# Reviewing a minibinder for a heme NO-binding domain

A tyrosine on a loop of the target, a heme NO-binding domain-containing protein, marked one side of the site, with hydrophobic helix surfaces and several charged residues nearby. The starting design was a three-helix minibinder of 75 residues. Every structure and effect described here came from computational prediction, and none was measured.

Target: MKGIVFTEFLDLVEEKFGLEMVDTIVSQSQLESGGVYTAIGTYSFSEMLQLLQNLSAHTTISINNLLLTYGEHFFSVIEKSYPDLLATYKDPIEMLSSIENHIHIEVKKIYPNSEIPKFIVERREKNSLIMLYKSSRAMHHFGLGLMNKTFEHFNATATIELQKVKEDGTEVRFFIQKN

Starting binder: SELEELDQRFDRLARRIEEEAVDKAYGQMHLFMALMFLFFSGLEGEEEKEFYRAAIRYLREELAEVRRRKAEAAQ

The predicted pose of the binder on its target:
């Protein structure tokens, strides 16, 4: 996992809950990094999970709601980092389905026999999209946050409903309706 | 670490594609794809390293194609 994911997360925690909260969740976690991240570094997902679990315990905010908030924040990082990519799309349904399709094609070139979980487009229409999320990380609320901000980027809104195909959040279907 | 080295090689290749390609969005797609895929996929350890090794091979081919197209356009 890229270090920018951790630096942006801890910056958001400091902004929302203060520096003492950052120190608390870092000290309570067993981090190989020692809680010192650089944007260009690479760190284990287990460190993110520990930080989320400790933050959830101290704030009483669910991990899913923390991930939603962080996903919405992280879209601003995407806007800053990939402005030329974002400028190629005129519509949020187009962007979401096209990026998923590009990821699917590229991953198949890299991993031709992989069962790599991701966002899978099950149906696309002019103003609606059905996507299946499959992953061991259960990051569907982070994905929801990114989707909300994708629509906002195009001065639009959507009604997004989630259906847990599996209760552990490793298979979640998104029903996306542009308003 | 080996993973950090592989990540840095991937980033340099994708940045080079972004710099040399007529379409900057093309290079940004590769960087964004890797970020999102690795974040959501749950790949760790050796599987993550194998992804980067395969992605580096793929990006080397993409960079060669970008350079070939530029050379043709310059003729």

Helix 2 of the binder made most of the initial contacts, including those with that tyrosine, Y82. Each mutant was built on the best design so far, called the reference, and compared with it.

## F32Y + G42D

If F32Y + G42D were made, the prediction ran, binding would be severely compromised. The binder's F32 had nestled among the target's I78, Y82, L85 and I99, while its loop residue G42 only brushed the target's S135, S136 and R137. The mutant could not be placed reliably. A hydroxyl in that greasy pocket may have been costly, as may the loss of a flexible glycine, but the two effects could not be separated. The starting design remained the reference.

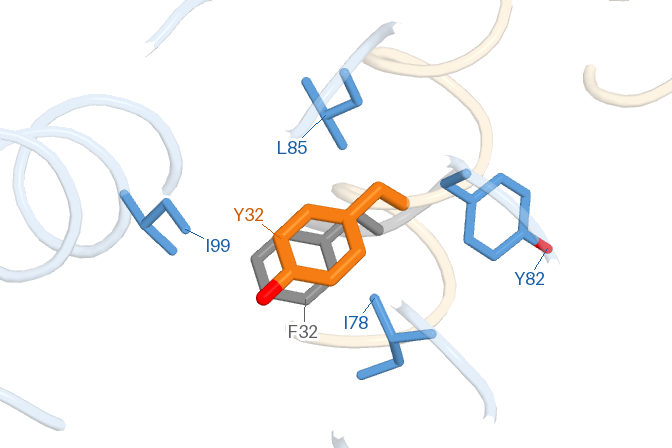
F32Y beside the target's I78, Y82, L85 and I99, with the old side chain gray, the new one orange and target residues blue. Only one of the repeated predictions is pictured each time, with dashes for its possible hydrogen bonds; a bond that most other predictions lack is treated as absent in the text.

## E50I

Carrying E50I, the binder was predicted to attach far less firmly. E50, on helix 3, had only grazed the target's Y111, yet the mutant had no dependable binding pose. So marginal a contact did not explain the loss, and the change was dropped.

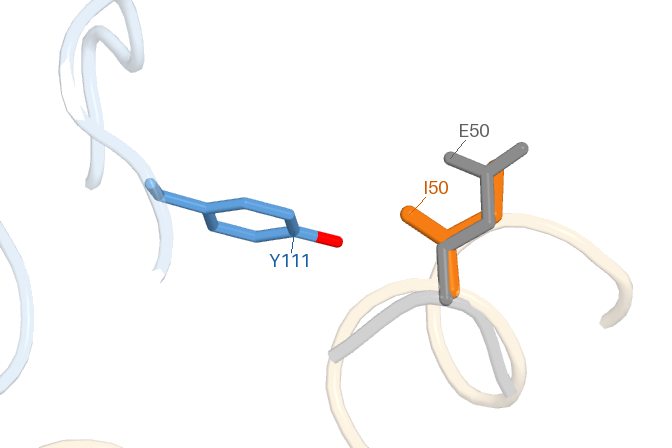
E50I near the target's Y111, with the mutant laid onto the earlier pose.

## A25L

Relative to the reference, A25L made the modelled interaction much weaker. A25, on helix 2, had rested against the target's D84, and with leucine there no trustworthy pose emerged. The gap probably had room for a methyl group but not for a branched hydrocarbon against a carboxylate. Alanine stayed.

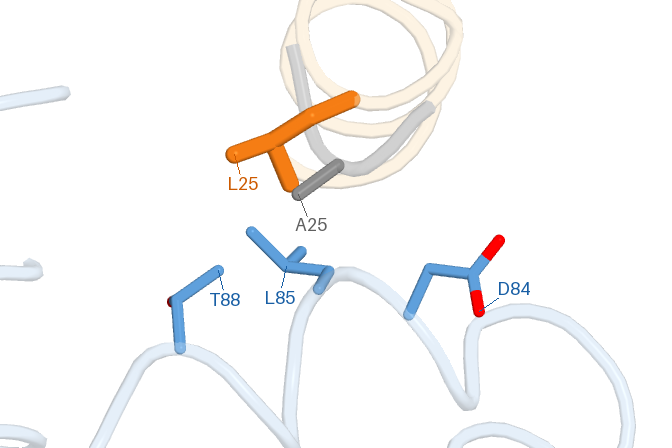
A25L beside the target's D84, L85 and T88.

## L35R + F37Y

With L35R + F37Y, both on helix 2, binding was expected to improve. L35 had lain against the target's K2 and F74, whereas R35 kept only K2, bringing two positive charges close together. The ring at 37 still met the target's V107 but traded I116 for I103. Elsewhere, the binder's D7 came to rest on K2, and its E48 lost a hydrogen bond to the backbone of the target's M1.

These contacts offered no clear reason for the gain, and this mutant alone could not credit either change. Both were carried into the new reference.

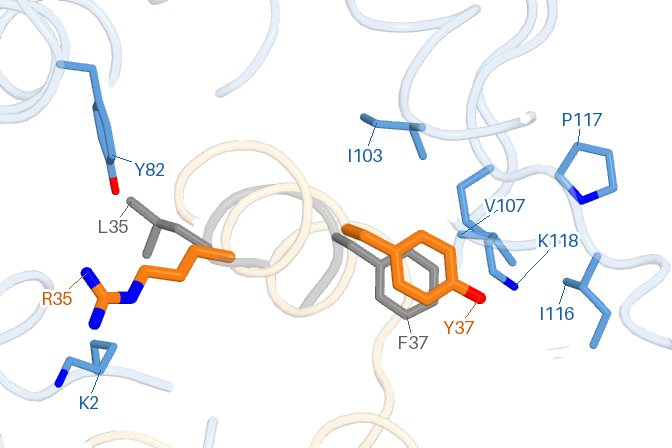
L35R + F37Y among target residues including K2, Y82, I103, V107 and I116.

## F39E + Y58Q

Carrying F39E + Y58Q, the binder was computed to hold on less firmly. F39, on helix 2, had contacted the target's M1, M139 and F142. Glutamate gave up the latter two, although it kept a backbone hydrogen bond to R137 and added a bond to the backbone of K2.

On helix 3, Y58 had hydrogen-bonded to the target's E106 and covered K109 and I110, while glutamine scarcely reached E106 and K109. The binder's E44 also lost its salt bridge to R137. Losing either ring's packing could have caused the decline, and neither change was kept.

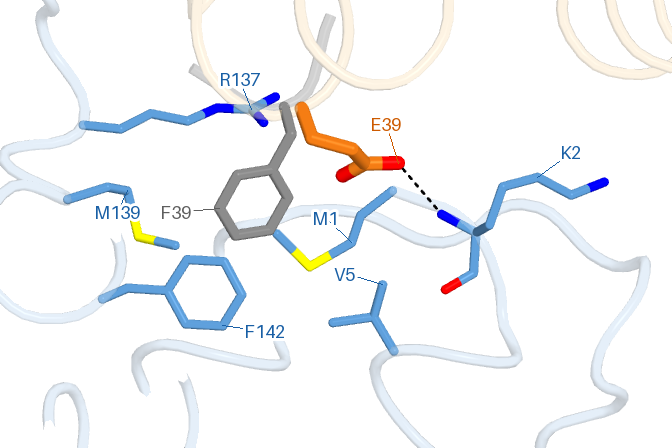
F39E with the target's M1, K2, V5, R137, M139 and F142.

## M33S

Against the reference, M33S made the predicted interaction stronger. Methionine at this helix 2 position had pressed on the target's H102, I103 and E106, and serine retained only the latter two. Meanwhile, the binder's H30 formed a hydrogen bond to E106 and its A55 reached the target's I110. The smaller side chain may have let the helices settle closer together. This mutant became the reference.

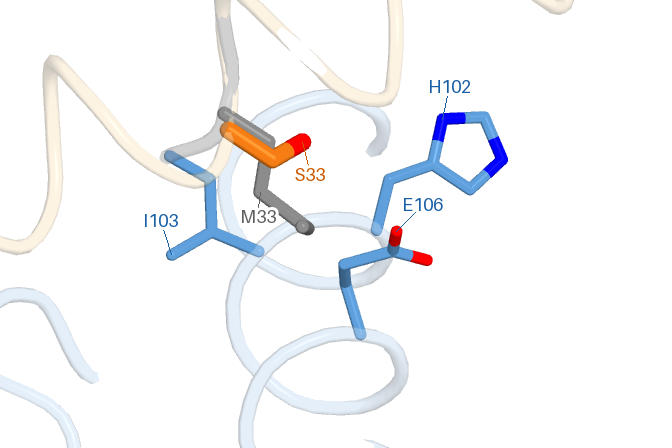
M33S facing the target's H102, I103 and E106.

## E48D

If E48D were made, binding would be greatly improved, according to the prediction. E48, on helix 3, had made only glancing contact with the target's M1, but aspartate formed a salt bridge with K2. The binder's L3 also met the target's I40, and the backbone of its L43 hydrogen-bonded to the target's T42.

In exchange, the binder's L31, S33 and A55 lost their packing on Y82, I103 and I110, respectively. Since the charge was unchanged, the gain probably came from where the shorter side chain held it. E48D joined the reference.

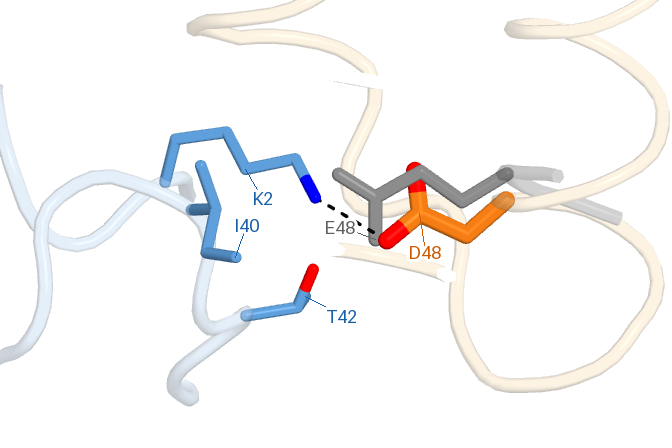
E48D with the target's K2, I40 and T42, the old binder laid onto the new pose.

## M29Q

Carrying M29Q, the binder was expected to attach much less firmly. M29, on helix 2, had leaned on the target's L85. Glutamine kept that contact and hydrogen-bonded to the target's H102, as did the binder's S33. However, the pose shifted, and the binder's F39 lost both its backbone pairing with K2 and its packing on I4. The new polar bonds apparently came at the expense of a better overall fit, so methionine stayed.

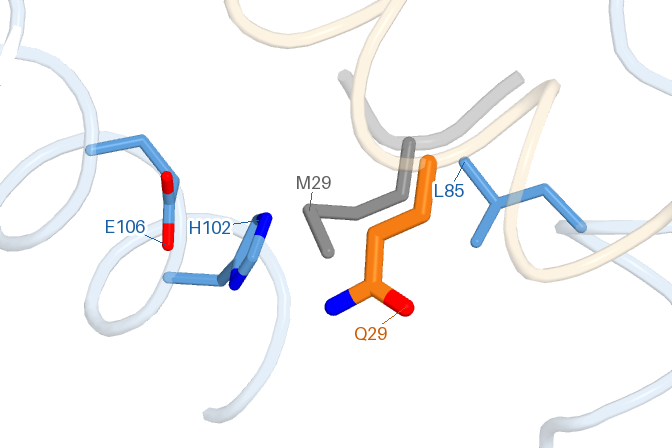
M29Q with the target's L85, H102 and E106.

## L43Q

Compared with the reference, L43Q made the computed interaction weaker. From the loop after helix 2, L43 had packed against the target's Y111 and bonded through its backbone to T42. Glutamine kept only a faint touch on T42. The binder's F40 and F51 also came away from F142 and I110, respectively, although D48 gained a hydrogen bond to T42. Leucine's nonpolar surface seemed better suited to the tyrosine ring, and it was retained.

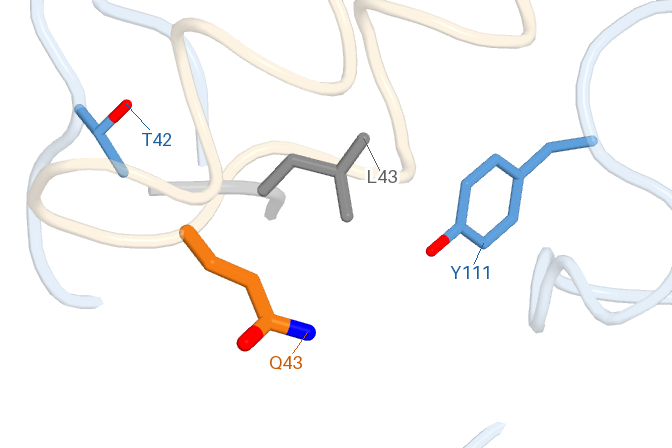
L43Q between the target's T42 and Y111.

## R35D + L38F

If R35D + L38F were made, predicted binding would suffer badly. In the current reference, R35 hydrogen-bonded to the target's Y82, and L38, also on helix 2, just skimmed K2. The mutant yielded no reliable pose. Aspartate may have been too short to reach Y82, or phenylalanine too bulky beside K2, but neither was tested alone. Both were discarded.

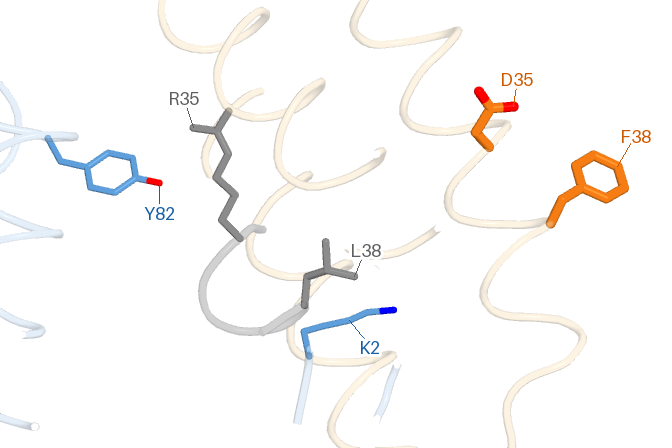
R35D + L38F near the target's K2 and Y82, with the mutant laid onto the earlier pose.

## F51I

Carrying F51I, the binder was predicted to grip less firmly. From helix 3, F51 had spanned the target's I110 and Y111, whereas isoleucine made no lasting contact with the target. The binder's Y37 picked up I110 but left S114, and its F39 lost the backbone pairing with K2. Hydrophobicity alone was apparently not enough without the ring's reach, so F51 stayed.

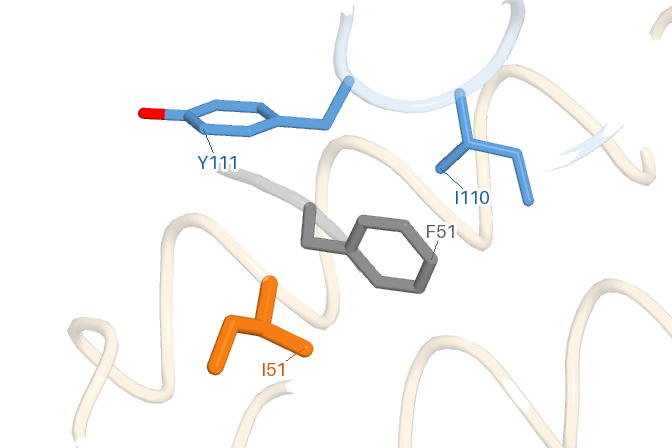
F51I beside the target's I110 and Y111.

## L31T

Relative to the reference, L31T made the modelled interaction far weaker. Both side chains at this helix 2 position hardly touched the target's Y82, so direct contact did not account for the result. The pose moved, the binder's A25 and Q28 lost their packing and hydrogen bond, respectively, with D84, and its L3 left I40. Threonine favors helices less than leucine does and may have disturbed helix 2. It was not adopted.

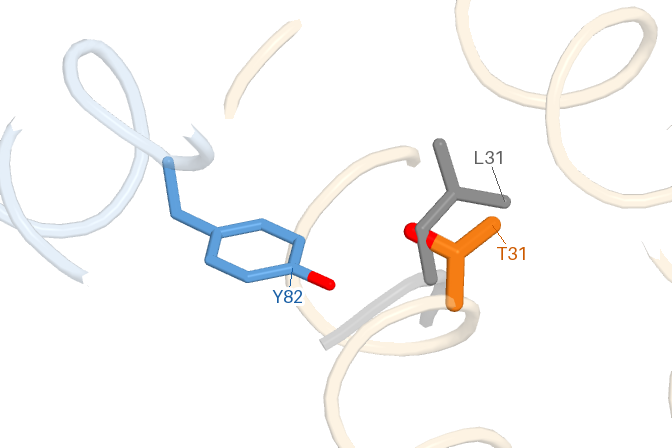
L31T next to the target's Y82.

## F32L + S33L

With F32L + S33L, binding was expected to be heavily compromised. F32 had touched the target's I78, Y82, L85, I99 and I103, of which leucine reached only Y82. L33 added I103 to serine's contact with E106, but the binder's A25, Y37 and A54 lost D84, S114 and I110, respectively. An underfilled pocket, crowding at 33, or both could have been responsible. The reference was unchanged.

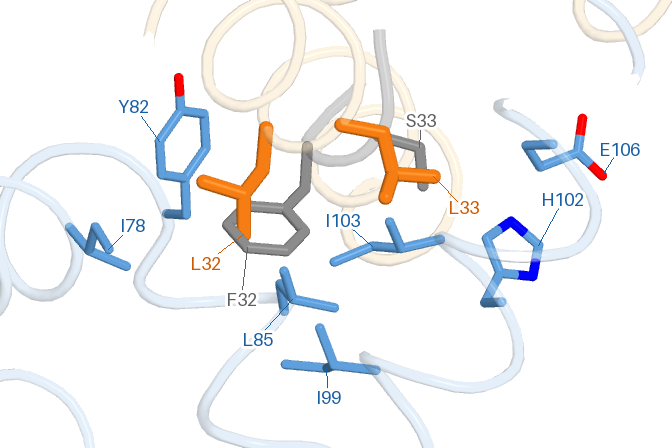
F32L + S33L among the target's I78, Y82, L85, I99, H102, I103 and E106.

## Y37F

Carrying Y37F, which restored the original residue, the binder was computed to attach less firmly. Both rings lay against the target's V107, Y111 and S114, and the binder's S33 even regained I103. The contacts therefore did not explain the loss. Still, this change isolated the hydroxyl and showed that the prediction favored it in this background, perhaps because it suited the polar edge near S114. Tyrosine was kept.

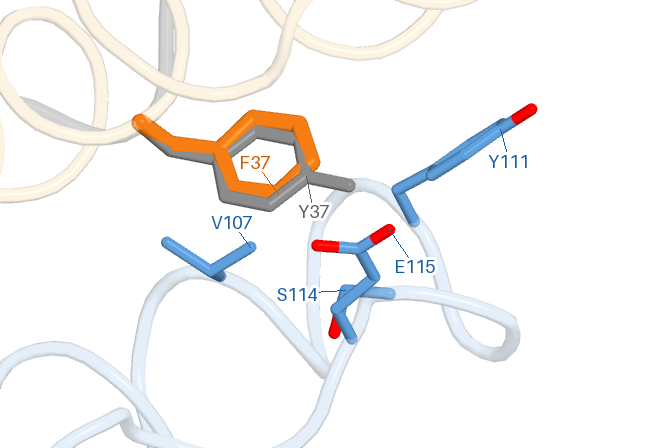
Y37F with the target's V107, Y111, S114 and E115.

## Y37R

Measured against the reference in the model, Y37R made the predicted interaction much weaker. Arginine kept the target's V107 and reached I116, but abandoned Y111 and S114. The binder's L3, A25 and L43 also lost their holds on I40, D84 and T42, respectively. A flexible, charged side chain probably fitted this largely nonpolar patch less well than either ring, and it was set aside.

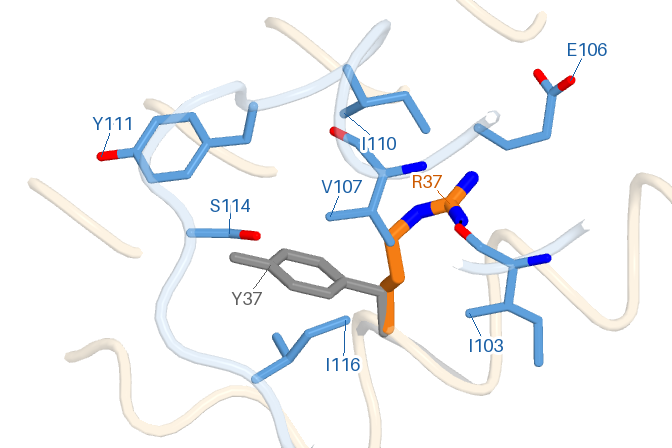
Y37R among target residues including V107, Y111, S114 and I116.

## S33Q

If S33Q were made, modelled binding would deteriorate sharply. Serine had sat against the target's E106, while glutamine packed on H102 and I103 and hydrogen-bonded to the backbone of H102. The pose shifted, separating the binder's F32 from I103, its Y37 from S114 and its L3 from I40. As methionine had also fared worse than serine, a long side chain here probably hindered the fit. Serine remained.

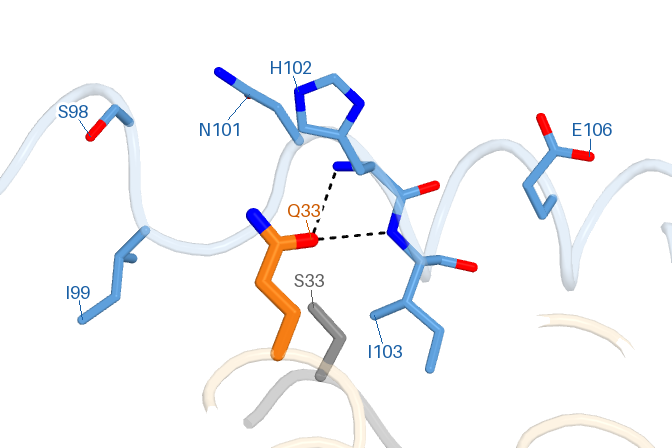
S33Q among target residues including I99, H102, I103 and E106.

## The final design

The best design overall carried M33S + L35R + F37Y + E48D. It was predicted to bind far better than the start, with a confidently modelled interface.

Final binder: SELEELDQRFDRLARRIEEEAVDKAYGQMHLFSARMYLFFSGLEGEEDKEFYRAAIRYLREELAEVRRRKAEAAQ

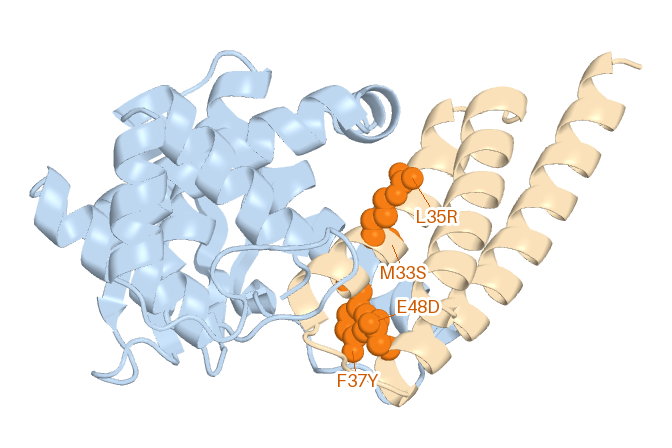
The final complex, with the target pale blue, the binder pale orange and the side chains that differ from the start as orange spheres.

## What this target wants

The predictions favored a nonpolar core along binder helix 2. F32 filled the pocket beside the target's Y82, M29 covered L85, and F39 and F40 together met I4, V5, F74 and F142, although of these binder residues only M29 was changed alone. The target's patch from V107 to Y111 was best served by tyrosine at binder position 37, leucine at 43 and phenylalanine at 51, with Y58 alongside.

Small side chains were preferred at binder positions 25 and 33, facing the target's D84 and E106. The clearest polar preference was aspartate at 48, paired with the target's K2. The binder's Q28 and R35 bonded to D84 and Y82, respectively, but their separate value was untested.

The predictions argued against adding bulk at 25 or 33, replacing the rings at 37 or 51, and putting glutamine at 29 or 33, where new hydrogen bonds came with a displaced pose. They also favored keeping L31 and E50, whose replacement was costly despite their minimal contact with the target.